A phenylalanine sits on a strand beside a helix lined with charged and hydrophobic side chains, and together they mark this site on HypA, a hydrogenase maturation factor from Desulfovibrionaceae. The binder is a 118-residue nanobody. Every structure and binding effect here is computed, not measured.

Target sequence: MHEISLMSDIMRIATEELVRHGGRRLTLVRVRYGVLNQIVPDAMRMAFDAFIAGTPHEGAALELKEEPLRLRCRGCGKEREAASREEMFRPCPSCGKFAGFECRAGDGIFLDHLEAE

Starting nanobody: EVQLVESGGGLVQPGGSLRLSCTASGMIYNIFSMGWYRQAPGNQRELAATISSSGLQIYADSVKGRFTISRDKNTVYLQMNSLKPEDTAVYYCHLRERGPGGTPVDYWGQGTQVTVSS

Modelled complex:
Amino acid sequence: MHEISLMSDIMRIATEELVRHGGRRLTLVRVRYGVLNQIVPDAMRMAFDAFIAGTPHEGAALELKEEPLRLRCRGCGKEREAASREEMFRPCPSCGKFAGFECRAGDGIFLDHLEAE
Amino acid sequence: EVQLVESGGGLVQPGGSLRLSCTASGMIYNIFSMGWYRQAPGNQRELAATISSSGLQIYADSVKGRFTISRDKNTVYLQMNSLKPEDTAVYYCHLRERGPGGTPVDYWGQGTQVTVSS
């Protein structure tokens, strides 16, 4: 499952960083993800809870933040929030050109911050 | 055994951009992550950015919003925009392999110099 595999990566990296810095217990994990990544927040929380259960990290918080899709027109450079991925296949509403779009936000999964003690 | 070849470093003015690339070759069992660490003179090597096999991206606070990591198979890229003199360092490609039985193995490139100066 996508969320379980992702949380496995998060927890492995977080615990490795914890050990490197001499910490004993995670207290906060902050993950930011794009709307295009189709993350199910409840599945992420369930996976997180399963990974910390019975470990020193029990009680740690998981913060999840979803980013909206933002597109920049390759023709005119204007950025806008897009309702869906399908807008990438239409002419730019600002300049009317079919120059394509660069995705500026809303596609990517990030481990933003860790706290530990 | 596993070899990492970096390219794309160089000299650039503040505000400029560079794109680093690193290709892994040899016998690779299971890639856990690929990324970039950097070391300025007199400092310890520090993480700049890494991307895991599941697509999880991690950035140092000092580069967030300016650097973008991406991976295509055995090649990892670092797009560095809005470069500052503080970004001057040797950038090392890093690969962490998930070995048999879960034993982690780390591989490092030889490093590529990035210099940001007016």

Numbering runs sequentially along each chain, not by an antibody scheme. The target's site spans helix residues 5–20 and a mostly strand segment, 108–114. The binder positions discussed lie between 32 and 99. Each trial mutates the baseline, the best design so far, which at first is the starting nanobody.

## Trial 1: Positions 32, 52 and 56

The binder's Phe32 (CDR1) rests against target Arg12. In CDR2, Ser52 hydrogen-bonds to target Asp9, and Leu56 nestles between helix and strand. Do Phe32Tyr, Ser52His and Leu56Lys make a weaker binder?

Yes, a far weaker one is predicted, with no reliable placement on the target. Burying lysine's charge among hydrophobic residues is one plausible cause.

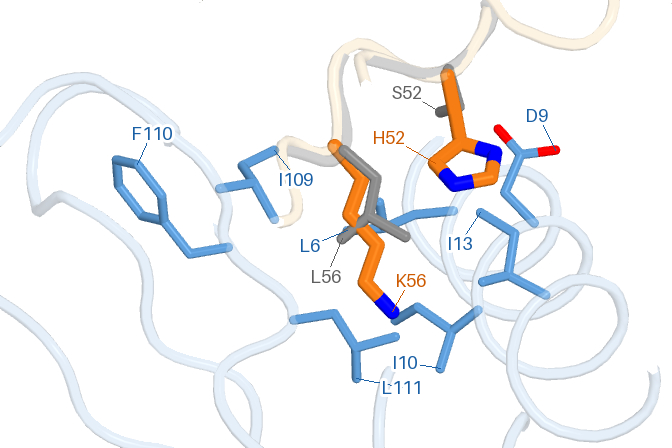
Leu56Lys and Ser52His, overlaid on the earlier pose near Asp9 and Ile109, with old side chains gray, new ones orange and target residues blue. Dashes in these pictures mark polar contacts in a single prediction; some don't hold up in repeat predictions, and the text doesn't count them.

## Trial 2: Proline in CDR3

Gly99 has no lasting contact with the target. Does Gly99Pro bring stronger binding than the baseline's?

Yes, stronger binding is predicted, and Pro99 is carried forward. It makes no lasting contact either, but neighboring Arg98 now lies against target Arg12 and forms a salt bridge with Glu16, while a few other contacts shift. Proline may help by stiffening the loop.

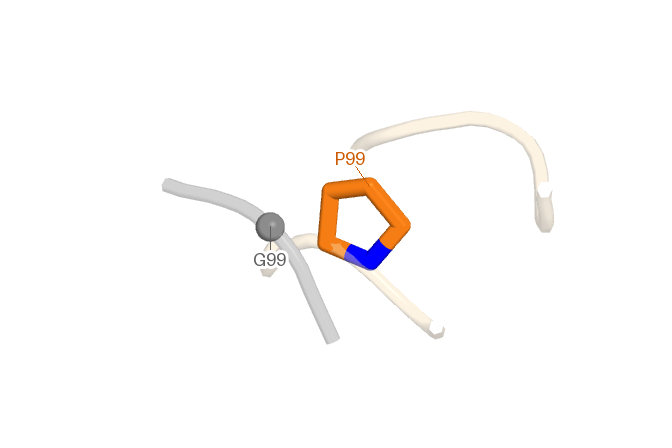
Gly99Pro, with no target residue near enough to draw.

## Trial 3: Aromatics in CDR2

Ser53 grazes target Asp9, and Ser54 hydrogen-bonds to it. Gln57 pairs its backbone with target Ile109 and Leu111 and leans on Phe110. Is the combination of Ser53Tyr, Ser54Trp and Gln57Tyr an upgrade?

No, a large predicted downgrade, with no dependable pose. Tryptophan removes the serine hydroxyl beside Asp9, and the rings may crowd the turn.

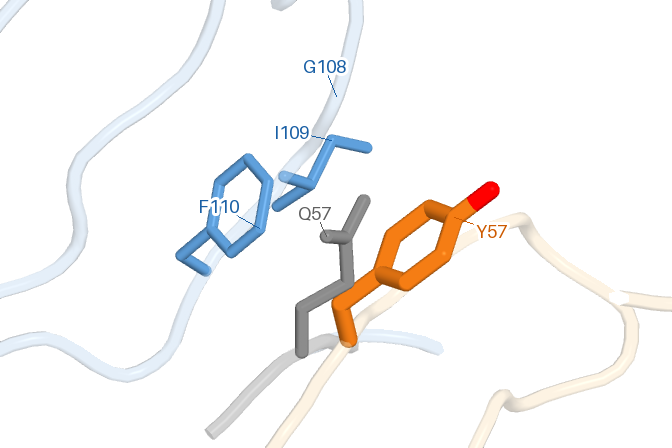
Gln57Tyr beside target Gly108, Ile109 and Phe110.

## Trial 4: Positions 56, 57 and 99

Leu56 touches target Ile10 and residues 109–111, Gln57 runs along the strand, and Pro99 stands clear. In what direction, if any, would Leu56Thr, Gln57Glu and Pro99Tyr move binding?

Sharply downward, by prediction, leaving the pose uncertain. Threonine offers less hydrophobic surface and the helpful proline is gone, so either could contribute.

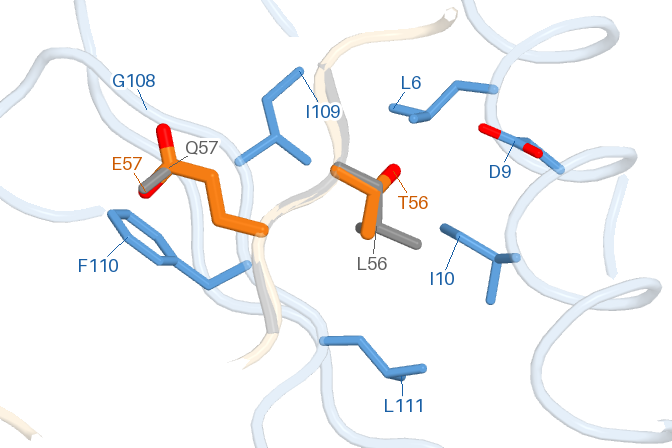
Leu56Thr and Gln57Glu on the earlier pose, near target Ile10 and Phe110.

## Trial 5: Positions 33, 56 and 59

Ser33 (CDR1) brushes target Ile13, while Leu56 and Tyr59 (CDR2) both touch Phe110. Do Ser33Asn, Leu56Ile and Tyr59His weaken or strengthen binding?

They greatly weaken it in the prediction. Ile56 trades Phe110 and Leu111 for the helix's Asp9 and Ile13, His59 still meets Phe110, and Asn33 remains marginal. These modest changes do not explain so large a loss.

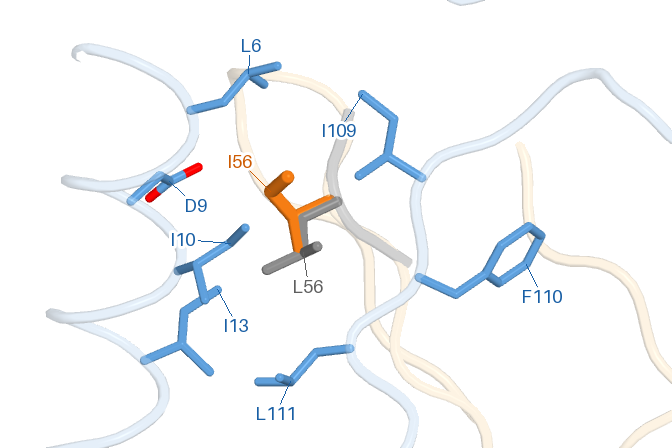
Leu56Ile among target Ile10, Ile13 and Ile109.

## Trial 6: Positions 33, 54 and 56

Ser33 skims target Ile13, Ser54 bonds to Asp9, and Leu56 lies against Ile10 and the strand. Do Ser33Asn, Ser54Gly and Leu56Ile make a weaker binder?

Yes, much weaker in the model, which finds no convincing pose. Glycine removes a hydroxyl beside Asp9, though the two mutations shared with trial 5 are also suspects.

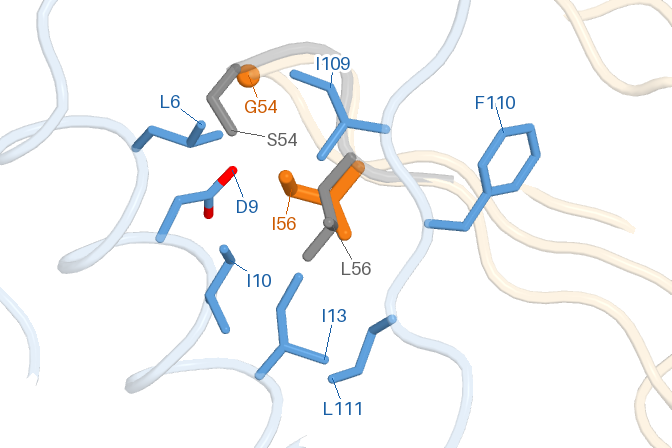
Leu56Ile and Ser54Gly near target Asp9 and Ile10.

## Trial 7: Positions 53, 56 and 58

Ser53 is at the fringe of target Asp9, Leu56 spans helix and strand, and Ile58 touches Ile13 and Leu111. Do Ser53Arg, Leu56Ile and Ile58Phe bring stronger binding?

Yes, binding is predicted to strengthen, and all three join the baseline. Ile56 contacts target Leu6, Asp9, Ile10, Ile13 and Ile109, Phe58 extends its reach to Glu17, and Arg53 stays peripheral. Fuller hydrophobic coverage may outweigh the loss of Arg98's salt bridge. No single mutation can be credited, but isoleucine is evidently tolerable at 56.

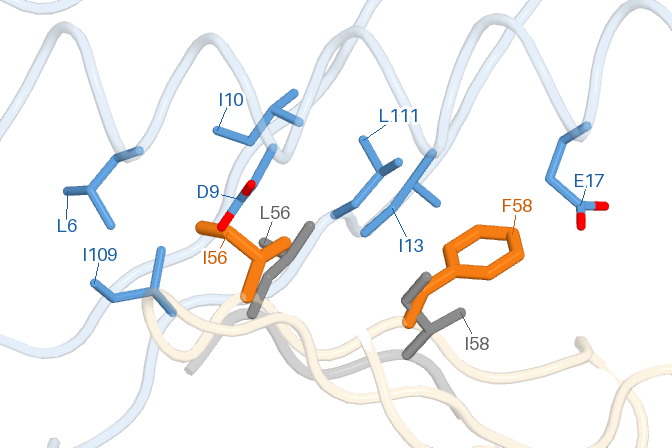
Leu56Ile and Ile58Phe against target Ile13, Glu17 and Leu111.

## Trial 8: Positions 52, 56 and 96

Ser52 bonds to target Asp9, and Ile56 fills the hydrophobic patch. Arg96 (CDR3) pairs with target Glu16 but lies near the like-charged Arg12. Are Ser52Tyr, Ile56His and Arg96Asn an upgrade?

No, a steep computed downgrade without a settled pose. The set probably disturbs hydrogen bonding, packing and charge pairing at once.

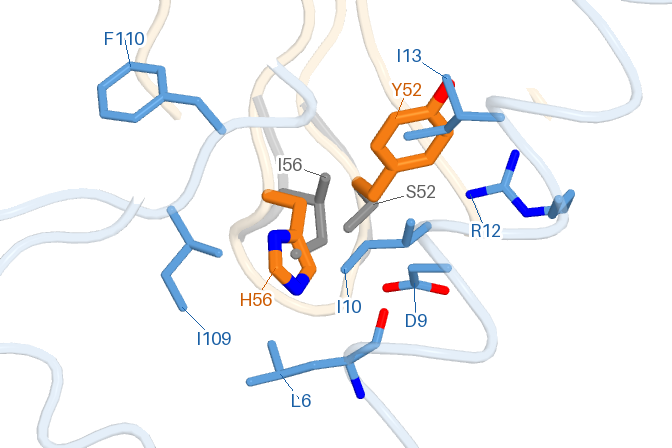
Ile56His and Ser52Tyr on the earlier pose, near target Asp9 and Ile13.

## Trial 9: Position 57 alone

Gln57 bonds through its backbone to target Ile109 and Leu111, and touches Phe110. In what direction, if any, would Gln57Phe move binding?

In neither: predicted binding stays about level, and the baseline keeps Gln57. Phenylalanine makes the same contacts, which suggests that the backbone does most of the work here.

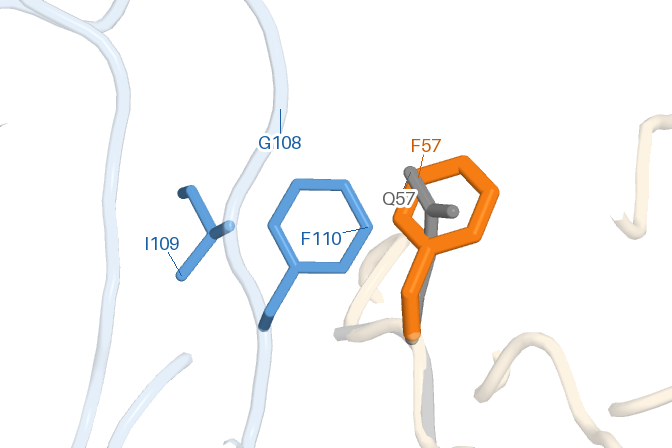
Gln57Phe beside target Ile109 and Phe110.

## Trial 10: Positions 32, 55 and 57

Phe32 meets target Arg12 through packing and a backbone hydrogen bond, Gly55 grazes Ile109, and Gln57 follows the strand. Do Phe32Trp, Gly55Ile and Gln57Met weaken or strengthen binding?

They weaken it, according to the model. The contacts persist and Met57 even adds target Gly108, so they offer no explanation. Perhaps the CDR2 turn needs glycine's backbone freedom.

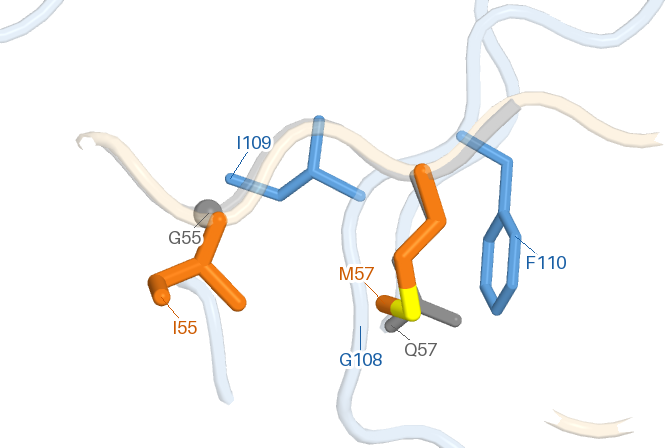
Gln57Met and Gly55Ile near target Gly108, Ile109 and Phe110.

## Trial 11: Positions 33, 56 and 59 again

Ser33 now brushes target Arg12, Ile56 sits in its patch, and Tyr59 rests on Phe110. Do Ser33Arg, Ile56Met and Tyr59Ile make a weaker binder?

Yes, a far weaker one is expected. Yet Arg33 gains target Ile13 and a salt bridge to Glu16, Met56 trades Leu6 for Leu111, and Ile59 keeps Phe110. The contacts leave the loss unexplained, though Arg33 adds positive charge to a face already carrying Arg96 and Arg98.

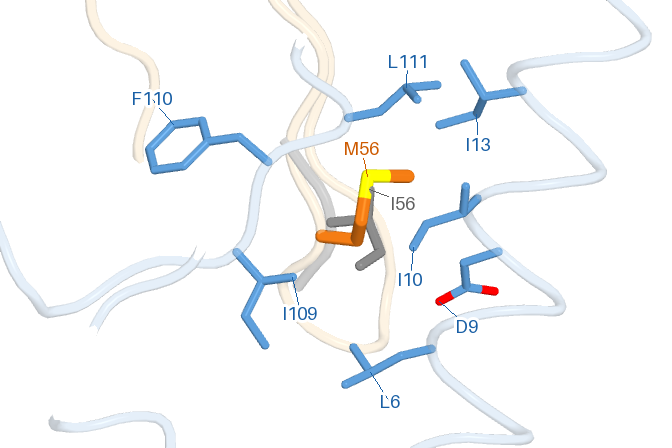
Ile56Met among target Leu6, Ile13 and Leu111.

## Trial 12: Positions 53, 58 and 96

Arg53 skims target Asp9, Phe58 covers Ile13, Glu17 and Leu111, and Arg96 pairs with Glu16. Do Arg53Ala, Phe58Asp and Arg96Ile bring stronger binding?

No, predicted binding drops heavily, and the pose becomes uncertain. Aspartate is a likely cause, since it puts negative charge beside hydrophobic residues and Glu17.

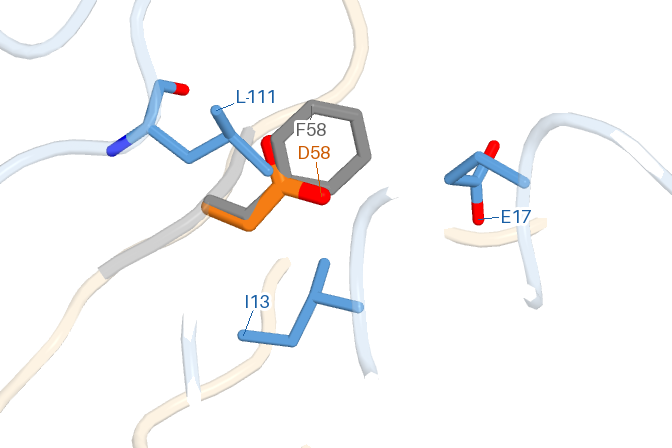
Phe58Asp on the earlier pose, facing target Ile13, Glu17 and Leu111.

## Trial 13: Glycine at 56

Ile56 contacts target Leu6, Asp9, Ile10, Ile13 and Ile109. Is Ile56Gly an upgrade?

No, it is a large predicted downgrade, with no credible pose. This single mutation isolates the position: removing the side chain probably leaves the hydrophobic patch unfilled.

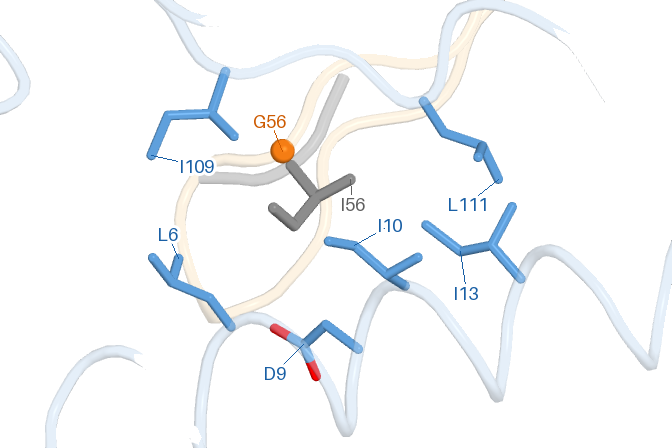
Ile56Gly on the earlier pose, near target Leu6, Ile10 and Ile109.

## Trial 14: Asparagine at 56

Ile56 again starts among those mostly hydrophobic neighbors. In what direction, if any, would Ile56Asn move binding?

Far downward in the prediction, again without a reliable pose. Asparagine restores much of the bulk that glycine lacks, but its amide would find few hydrogen-bond partners. The patch appears to need hydrophobicity as well as volume.

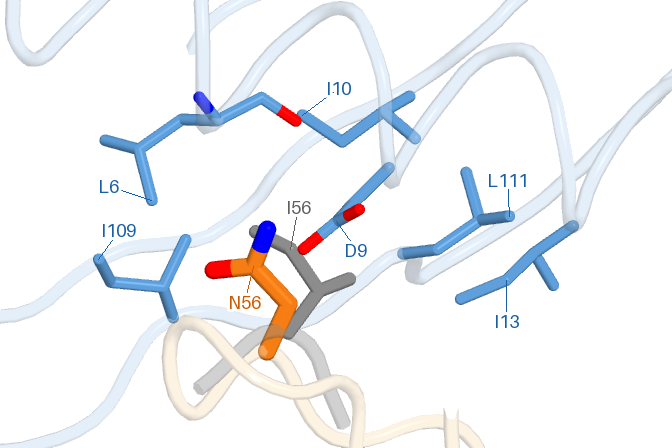
Ile56Asn on the earlier pose, near target Ile10, Ile13 and Ile109.

## Trial 15: Positions 32, 52 and 56 again

Phe32 lies on target Arg12, Ser52 bonds to Asp9, and Ile56 occupies the patch. Do Phe32Ser, Ser52Lys and Ile56Asn weaken or strengthen binding?

They severely weaken modelled binding, and no clear pose emerges. Ile56Asn does that alone, so little can be learned about its companions.

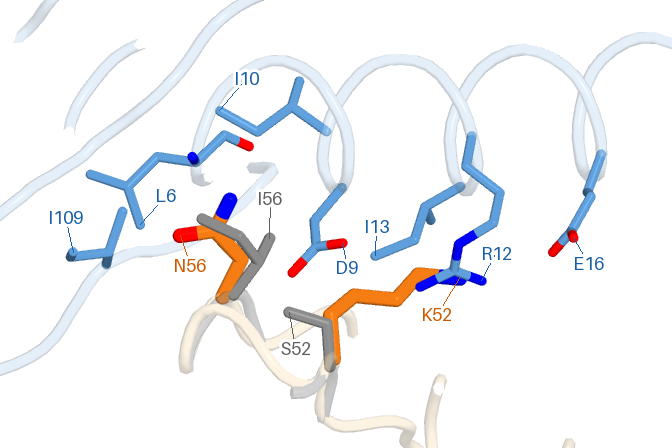
Ile56Asn and Ser52Lys on the earlier pose, near target Asp9 and Ile13.

## Trial 16: Charges in CDR1 and CDR3

Phe32 and Ser33 both lie by target Arg12, while Arg96 sits near it and pairs with Glu16. Do Phe32Glu, Ser33Arg and Arg96Ile make a weaker binder?

No, a stronger one is predicted, and all three enter the baseline. Glu32 forms a salt bridge with target Arg12, despite lying near Glu16. Arg33 touches Ile13 and takes over the Glu16 bridge, which Ile96 relinquishes. Ser33Arg and Arg96Ile each appeared in a losing set earlier, so the gain may come from rearranging the charges together.

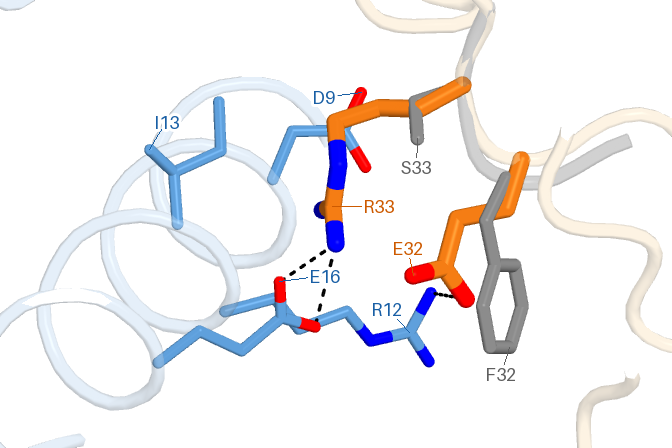
Phe32Glu and Ser33Arg facing target Arg12, Ile13 and Glu16.

## Trial 17: Smaller side chains

Glu32 pairs with target Arg12, Phe58 covers Ile13, Glu17 and Leu111, and Tyr59 meets Phe110. Do Glu32Asp, Phe58Ile and Tyr59Ile bring stronger binding?

No, predicted binding weakens. Asp32 keeps the bridge but lies near both Asp9 and Glu16, Ile58 retains only Leu111, and Ile59 still touches Phe110. Lost packing and added repulsion may outweigh new salt bridges from binder Lys64 to Asp112 and Arg98 to Glu16.

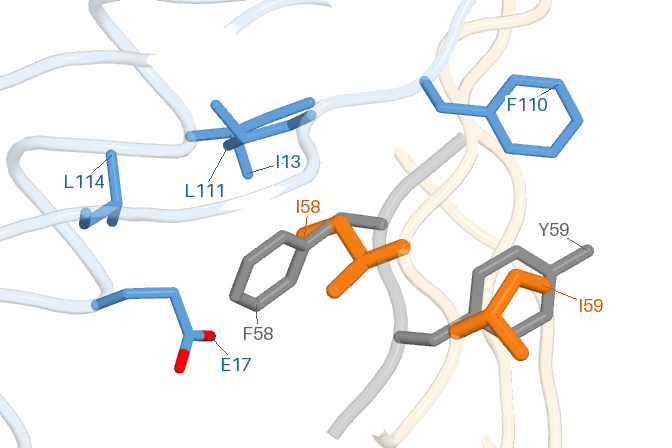
Phe58Ile and Tyr59Ile near target Ile13, Phe110 and Leu111.

## What the target wants

The best design comes from trial 16 and is predicted to bind far better than the start. It carries Phe32Glu, Ser33Arg, Ser53Arg, Leu56Ile, Ile58Phe, Arg96Ile and Gly99Pro.

Final nanobody: EVQLVESGGGLVQPGGSLRLSCTASGMIYNIERMGWYRQAPGNQRELAATISRSGIQFYADSVKGRFTISRDKNTVYLQMNSLKPEDTAVYYCHLIERPPGGTPVDYWGQGTQVTVSS

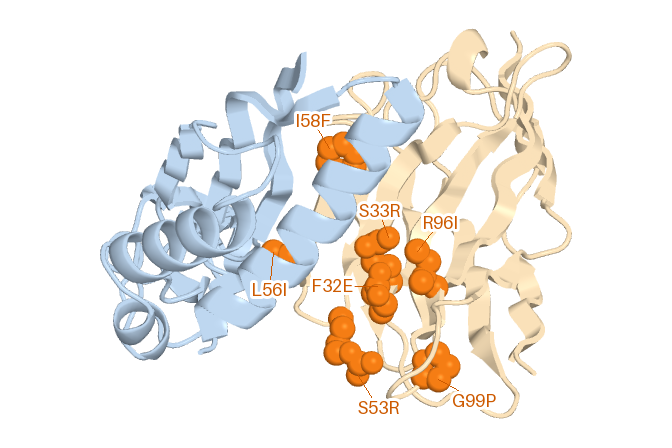
The final complex, with the target pale blue, the binder pale orange and mutated side chains as orange spheres.

The predictions favor a hydrophobic core supplied by CDR2: isoleucine or leucine at 56, between the target's helix and strand, and phenylalanine at 58, over Ile13 and Leu111. Position 57 pairs its backbone with the strand and accepts glutamine or phenylalanine. The favored design also keeps Ser52 and Ser54 bonded to target Asp9, Gly55 in the turn and Tyr59 against Phe110, although these are never tested singly.

Around that core, the predictions favor complementary charges, with Glu32 facing target Arg12 and Arg33 facing Glu16, alongside an uncharged residue at 96 and proline at 99. Framework residues Tyr37 and Lys64 add hydrogen bonds to target Arg20 and the Asp112 backbone.

The computed results argue most clearly against a missing or polar side chain at 56. On evidence from combined mutations only, they also disfavor bulky residues at 52 and 54 and an acid at 58.